The target is a cupin from Actinomycetes, and the sequence used here may be one domain of the protein.

Target sequence: MSTQKQPTTATVKGPEEWFTGDAYFNAYYTGRAPSRVRLNLVRFTPGAHTAWHRHAVGQILHVTEGRGYVQSLGEDLVELHPGDTVYTPAGEWHWHGATADNFMCHLALWEAPTNSGDPETEWGDKLTDGQYPTDTTHTTS

The starting design, a 68-residue minibinder, has this sequence: MSKREEAADLLRRASSAAPRLDPPIRRQFRAELARIASRIRRRGGRLDDNDVDQLLIVARWALRKARR

Modelled complex:
């Protein structure tokens, strides 16, 4: 057993059921027992975003490039920039994605739950037109 | 065709299509390419798999936008 560089994984496109616009995933590491960790790179094209969802153990996002949003149900929109780290608590409904005018890339870190019956991720509805900010440019100048 | 060759081909095509993009979309395309180029230069000019994947995504996105 030794420290090893993890192999490159194939890029997978996020399913239309759970994503608006184009989102792409690379699995960087999937923990093997006793580890339950999941680490992905996620890339969004401008305007692309997730449906509402929640994680059994919560999720950490760490933004590497671009600009994005995250919003928990019932809370204010939070704009994301490179270097930002966000934790979405276990069971909290949220969505995230790129701004309308930028690409966004982030690491996503979460864990498989210890209870085998709990889903790692529970997906809700896609955002409706009024929920995603449609004008993020500084066009009023 | 290799992933690198595909990225080069798509990028050439996207760049040729760029004058037909709406101005905000064209700015986004060029800004993202400049950001990728800057990252590559900071690493001494080597193009890694992550750069190739991002170039593919950006080029495909631009070509879709050029179709209306």
């Amino acid at each position: 057993m030794s420290t090893q560089k993890q192999p490159t994984t194939a890029t997978v496109k996020g399913p239309e059921e759970w994503f608006t616009g184009d989102a792409y995933f690379n699995a960087y590491y999937t923990g093997r027992a006793p580890s339950r960790v999941r680490l992905n790179l996620v890339r969004f094209t401008p305007g692309a975003h997730t449906a509402w969802h929640r994680h059994a153990v919560g999720q950490i996002l760490h933004v590497t490039e671009g600009r994005g949003y995250v919003q928990s149900l019932g809370e204010d929109l939070v704009e994301l920039h490179p270097g930002d780290t966000v934790y979405t608590p276990a069971g909290e409904w949220h969505w995230h994605g790129a701004t309308a005018d930028n690409f966004m890339c982030h690491l996503a870190l979460w864990e498989a739950p210890t209870n085998s019956g709990d889903p790692e991720t529970e997906w809700g509805d896609k955002l409706t037109d009024g929920q995603y900010p449609t004008d993020t440019t500084h066009t009023t100048s | 065709m290799s992933k690198r060759e595909e990225a080069a081909d798509l990028l050439r095509r996207a760049s040729s299509a760029a004058p037909r993009l709406d101005p905000p979309i064209r700015r986004q395309f060029r800004a993202e390419l400049a950001r990728i180029a800057s990252r590559i230069r900071r690493r001494g000019g080597r193009l890694d798999d992550n750069d190739v994947d991002q170039l593919l995504i950006v080029a495909r996105w631009a070509l879709r936008k050029a179709r209306r």

The site on the target combines strand residues (Tyr24, Asn26, Tyr28, Leu41, Arg43, Glu65, Cys105) with loop residues (Thr8, Thr11, Asp22, Thr45, Pro46, Gly66, Ala100, Asp101, Phe103). The binder meets it with its second and third helices. All structures and outcomes here are computed, and none is measured in an assay. Each trial alters the incumbent, the best design so far, and is compared with it.

Trial 1 makes Q28I in helix 2, where Gln28 rests against target Pro46 and Asp101. With this change, the binder is predicted to bind better, and the variant becomes the incumbent. Ile28 contacts Asp101 and Phe103, while binder Asp53 loses its hydrogen bond to target Thr11. A branched hydrocarbon probably suits the Phe103 ring better than an amide does.

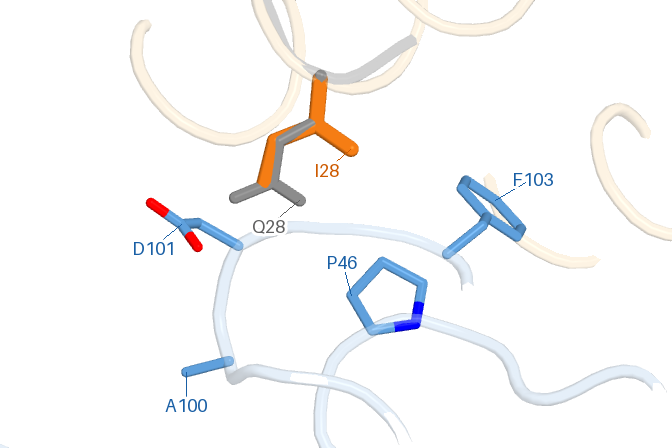
Q28I near target Pro46, Asp101 and Phe103, with the old side chain gray, the new one orange and target residues blue. Only one of the repeated predictions is pictured each time, with dashes for its possible hydrogen bonds; the text counts only contacts that most of the models share.

Trial 2 introduces E32F in helix 2, replacing a glutamate that lies against target Phe103. The target is predicted to find this variant a far looser partner. No reliable binding arrangement emerges, so the cause is uncertain, but a rigid ring may not fit where the flexible glutamate does.

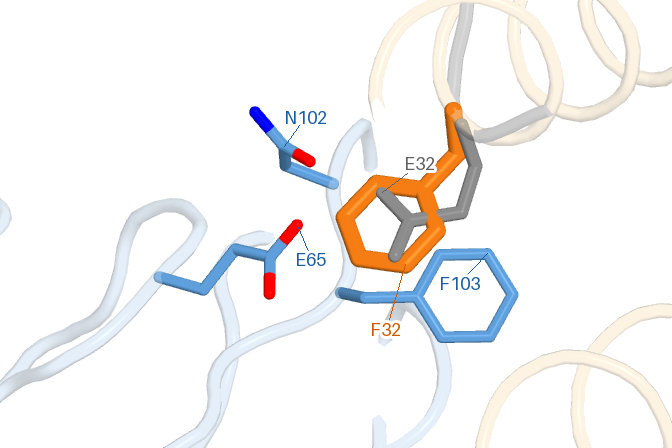
E32F near target Glu65, Asn102 and Phe103.

Trial 3 tests R35Y, at a helix 2 arginine that only grazes target Glu65 and Asn102. One would expect this variant to bind much more weakly than the incumbent. Tyr35 lies against Glu65, and binder Asn50 gains a hydrogen bond to target Tyr28. These contacts apparently do not make up for removing a positive charge beside Glu65.

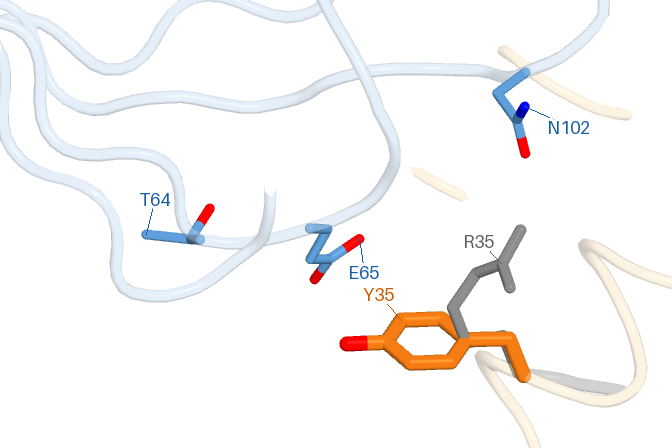
R35Y near target Thr64, Glu65 and Asn102.

Trial 4 combines E32D, D49M, D53I and R64Y. Glu32 contacts target Phe103; in helix 3, Asp49 brushes Thr8, Asp53 brushes Thr11, Asn26 and Arg43, and Arg64 forms a salt bridge with Asp22. If these changes are made, predicted binding is far worse. The complex cannot be modelled with confidence. Stripping charges from helix 3 may contribute, but no single change can be blamed.

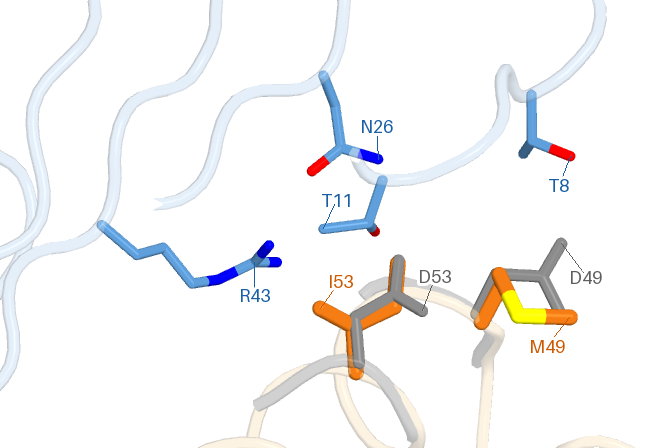
D53I and D49M, overlaid on the earlier design's pose, near target Thr8, Thr11, Asn26 and Arg43.

Trial 5 makes N50D, Q54E, W61M and R64K, all in helix 3. Asn50 and Gln54 hydrogen-bond to target Arg43, Trp61 covers Thr45, Pro46 and Phe103, and Arg64 pairs with Asp22. The result is a far looser predicted partner, with no dependable pose. Acids facing Arg43 evidently do not rescue the set, and losing the broad tryptophan ring is one plausible cost.

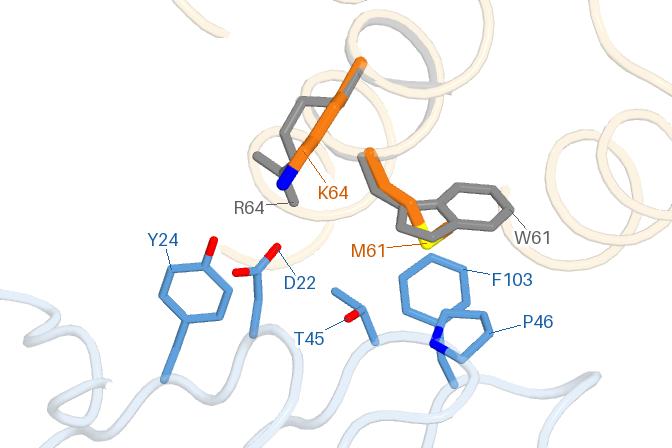
W61M and R64K, overlaid on the earlier design's pose, near target Asp22, Tyr24, Thr45, Pro46 and Phe103.

Trial 6 joins I28E, R35H, D53T and V58A. Ile28 touches target Asp101 and Phe103, Val58 in helix 3 also touches Phe103, and Arg35 and Asp53 make only glancing contacts. One would expect much weaker binding from this variant. The binder shifts: Glu28 hydrogen-bonds to Asn102 and the Phe103 backbone, Thr53 meets Thr11, and Ala58 hardly reaches Phe103. Binder Glu32 sits near the like-charged target Glu65, and Asn50 loses a hydrogen bond to Arg43. Thinner nonpolar cover on Phe103 may be part of the penalty.

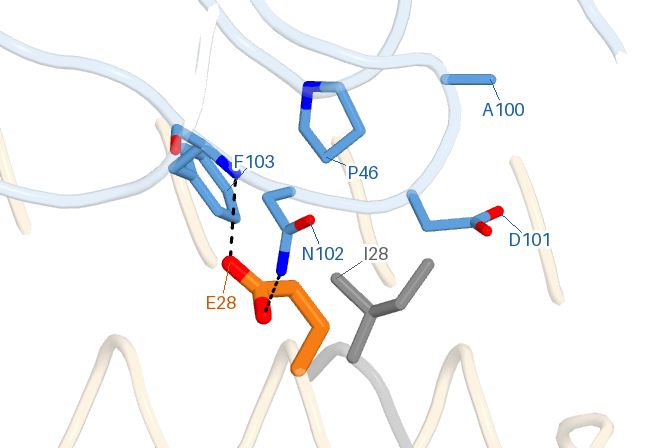
I28E near target Pro46, Asp101, Asn102 and Phe103.

Trial 7 applies I28T, E32L, R35Y and I57T. Ile28 and Glu32 both contact target Phe103, Arg35 skims Glu65, and Ile57 in helix 3 sits against Tyr24 and Arg43. With these changes, the binder is predicted to bind far worse, and its placement is uncertain. R35Y is already costly alone, and the threonines probably offer less nonpolar surface than the isoleucines.

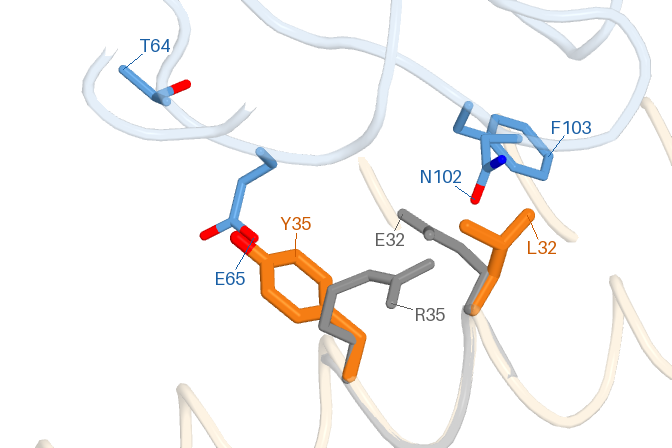
R35Y and E32L, overlaid on the earlier design's pose, near target Glu65, Asn102 and Phe103.

Trial 8 makes N50H, where Asn50 hydrogen-bonds to target Arg43. If this change is engineered into the binder, the target is expected to find it a tighter partner, and the variant becomes the incumbent. His50 keeps the side-chain and backbone bonds to Arg43 and adds one to Glu65. The imidazole, able to donate and accept hydrogen bonds, may suit a spot between these opposite charges.

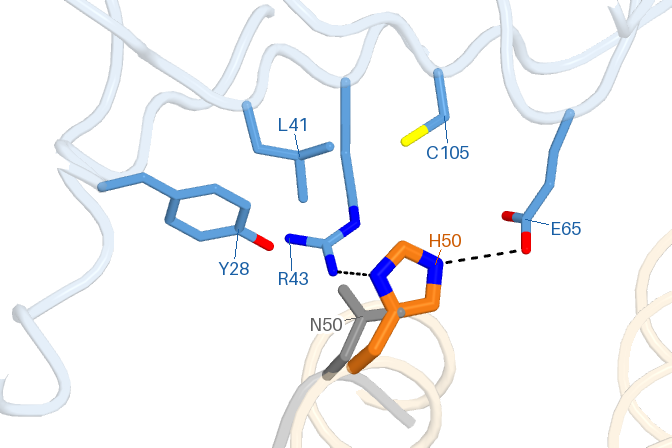
N50H near target Tyr28, Leu41, Arg43, Glu65 and Cys105.

Trial 9 tests R64Y alone, at the arginine paired with target Asp22. One would expect this variant to bind more weakly than the incumbent. Tyr64 makes no lasting contact, and binder Glu32 lies close to target Glu65. The lost salt bridge is the likely cause.

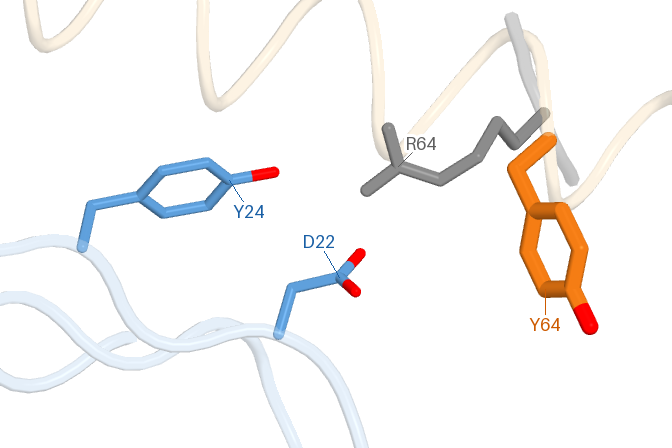
R64Y near target Asp22 and Tyr24.

Trial 10 pairs E32M with R35H, replacing residues that lie against target Phe103 and Glu65, respectively. If both changes are made, computed binding is far worse. No trustworthy pose results. Histidine is shorter than arginine and mostly neutral, so it may serve Glu65 poorly, but its effect cannot be separated from that of Met32.

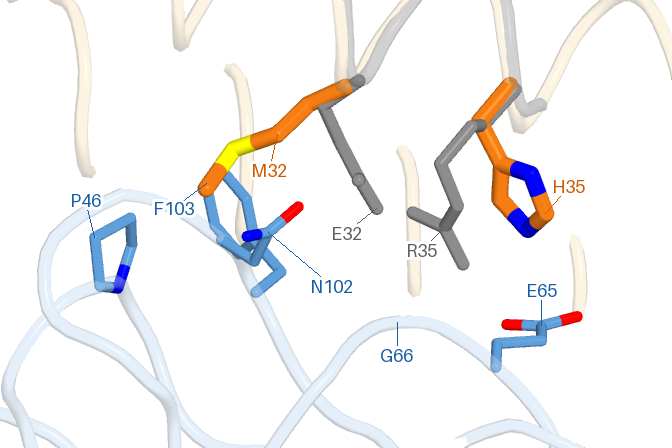
R35H and E32M, overlaid on the earlier design's pose, near target Glu65, Asn102 and Phe103.

Trial 11 makes P24R and R64K. Pro24 in helix 2 has no stable contact with the target, while Arg64 pairs with Asp22. The variant is a tighter predicted partner and becomes the incumbent. Arg24 forms a salt bridge with target Asp101 and a hydrogen bond to the Ala100 backbone. Lys64 keeps the Asp22 bridge, though it lies near target Lys13. Elsewhere, binder Arg35 loses its contact with Glu65 as Glu32 nears that acid. The new bridge is a plausible source of the gain, but neither change is tested alone.

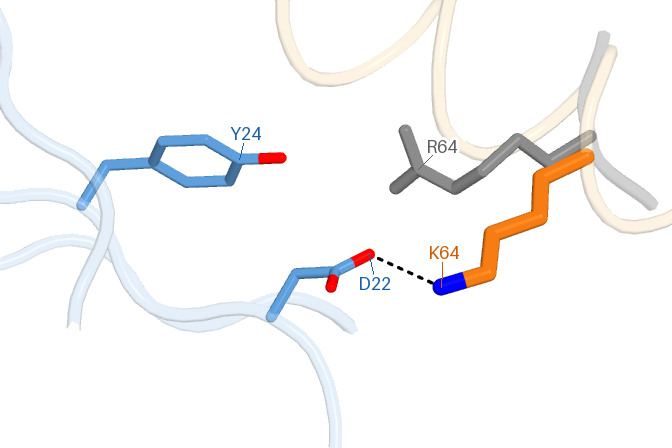
R64K near target Asp22 and Tyr24.

Trial 12 combines R30Y, Q54S, L56I and R68Q. Only Gln54 engages the target consistently, through a hydrogen bond to Arg43. One would expect this variant to bind more tightly, and it becomes the incumbent. Ser54 keeps that bond, and the other new residues stay out of steady contact. Binder Asp49 now touches and hydrogen-bonds to target Thr8, and Glu32 no longer crowds Glu65. The binder may seat better, but the contacts do not reveal which change is responsible.

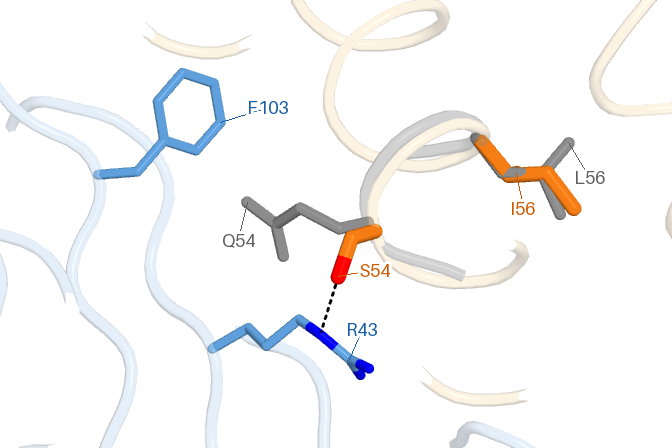
Q54S and L56I near target Arg43 and Phe103.

Trial 13 makes R24H, D49F, S54Q and K64R. Arg24 and Lys64 form salt bridges with target Asp101 and Asp22, while Asp49 and Ser54 hydrogen-bond to Thr8 and Arg43. With these changes, the binder is predicted to bind worse. His24 trades the salt bridge for a hydrogen bond, and Phe49 touches Thr8 without bonding to it. Gln54 and Arg64 keep their partners, and binder Asp53 gains a salt bridge with Arg43. The weakened polar contacts at 24 and 49 may outweigh that addition.

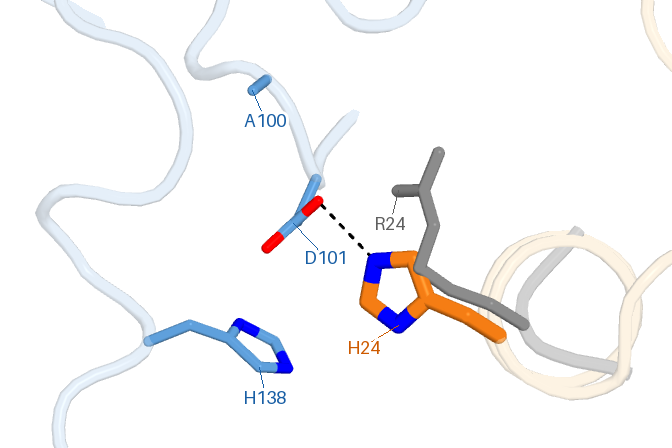
R24H near target Ala100, Asp101 and His138.

Trial 14 applies R24Y, I28L, R35F and D49N. Arg24 pairs with target Asp101, Ile28 touches Asp101 and Phe103, Arg35 lies against Glu65, and Asp49 bonds to Thr8. The target is expected to find this variant a far looser partner. Tyr24 hydrogen-bonds to Asp101, Leu28 misses Phe103, Phe35 rests on Glu65 and Asn49 keeps the Thr8 bond, while binder His50 bonds to Glu65. Removing positive charge beside the target's acids probably hurts, as may the lost Phe103 contact.

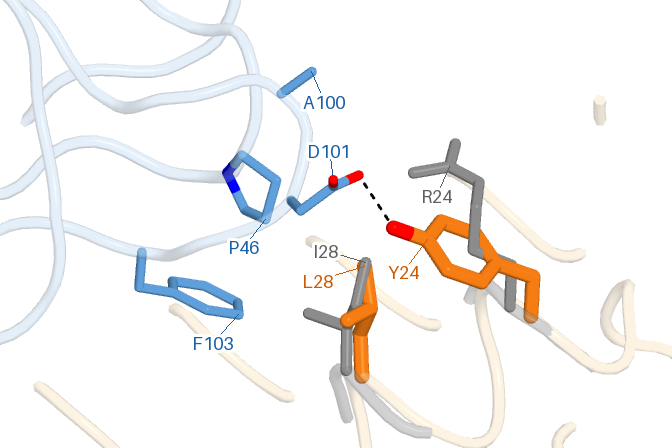
I28L and R24Y near target Pro46, Ala100, Asp101 and Phe103.

Trial 15 tests I57R, where Ile57 nestles against target Tyr24 and Arg43. One would expect much weaker binding than with the incumbent. No credible pose is found. A long, positive side chain would likely fit this spot poorly and repel Arg43.

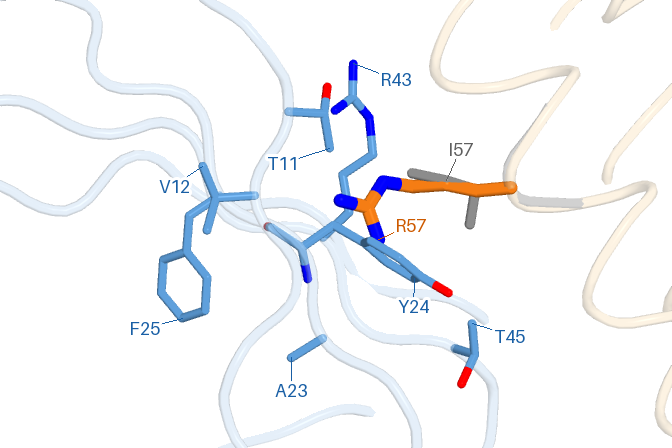
I57R, overlaid on the earlier design's pose, near target Thr11, Tyr24, Arg43 and Thr45.

Trial 16 makes E32P, at the glutamate beside target Phe103. If this change is made, the binder is predicted to bind far worse. Pro32 still touches Phe103, so the contacts do not explain the drop. Proline may distort helix 2, although the other replacements tried here suggest that glutamate itself matters.

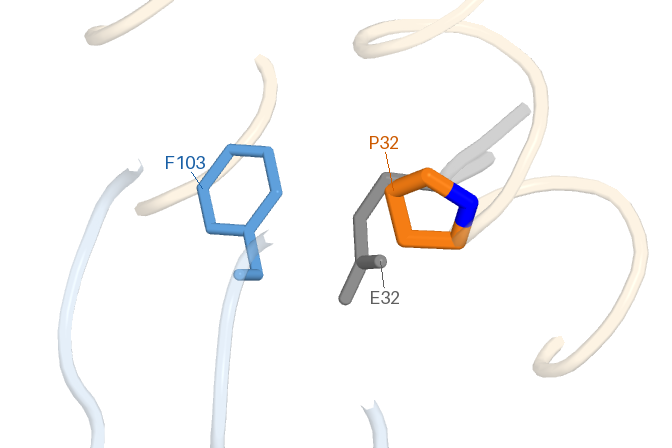
E32P near target Phe103.

The best design is the trial 12 variant, which carries P24R, Q28I, R30Y, N50H, Q54S, L56I, R64K and R68Q. It is predicted to bind far better than the starting design. Its confidently modelled interface also includes a salt bridge from binder Arg39 to target Glu65, although the bond from His50 to Glu65 is not consistently present.

Final sequence: MSKREEAADLLRRASSAAPRLDPRIRRIFYAELARIASRIRRRGGRLDDHDVDSLIIVARWALKKARQ

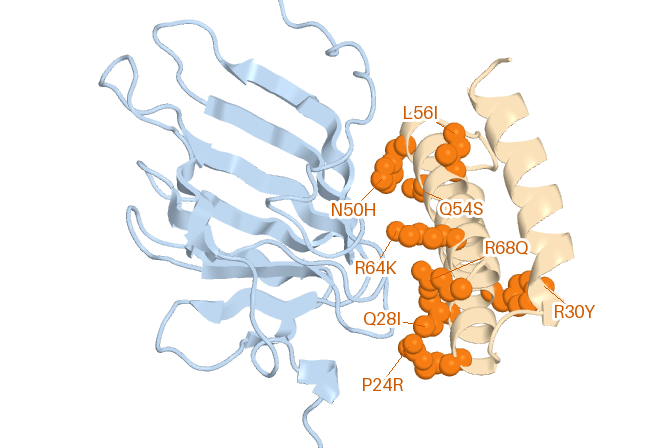
The final complex, with the target pale blue, the binder pale orange and side chains that differ from the start as orange spheres.

Against this target, the predictions favor a nonpolar center ringed by charged and hydrogen-bonding partners. Binder Ile28, Val58 and Trp61 cover target Phe103, and Ile57 sits against Tyr24 and Arg43, though only positions 28 and 57 are tested singly. Glu32 also lies on Phe103 and is best kept, since every variant replacing it is predicted to bind far worse. The target's acids favor positive partners: Arg24 for Asp101, Arg35 and Arg39 for Glu65, and lysine or arginine at 64 for Asp22. Target Arg43 is well served by His50 and Ser54, while binder Asp49 and Asp53 hydrogen-bond to Thr8 and Thr11. The predictions argue against aromatic replacements for the basic residues at 24, 35 and 64, against arginine at 57, and, on evidence from combined changes only, against smaller or more polar side chains in the nonpolar center.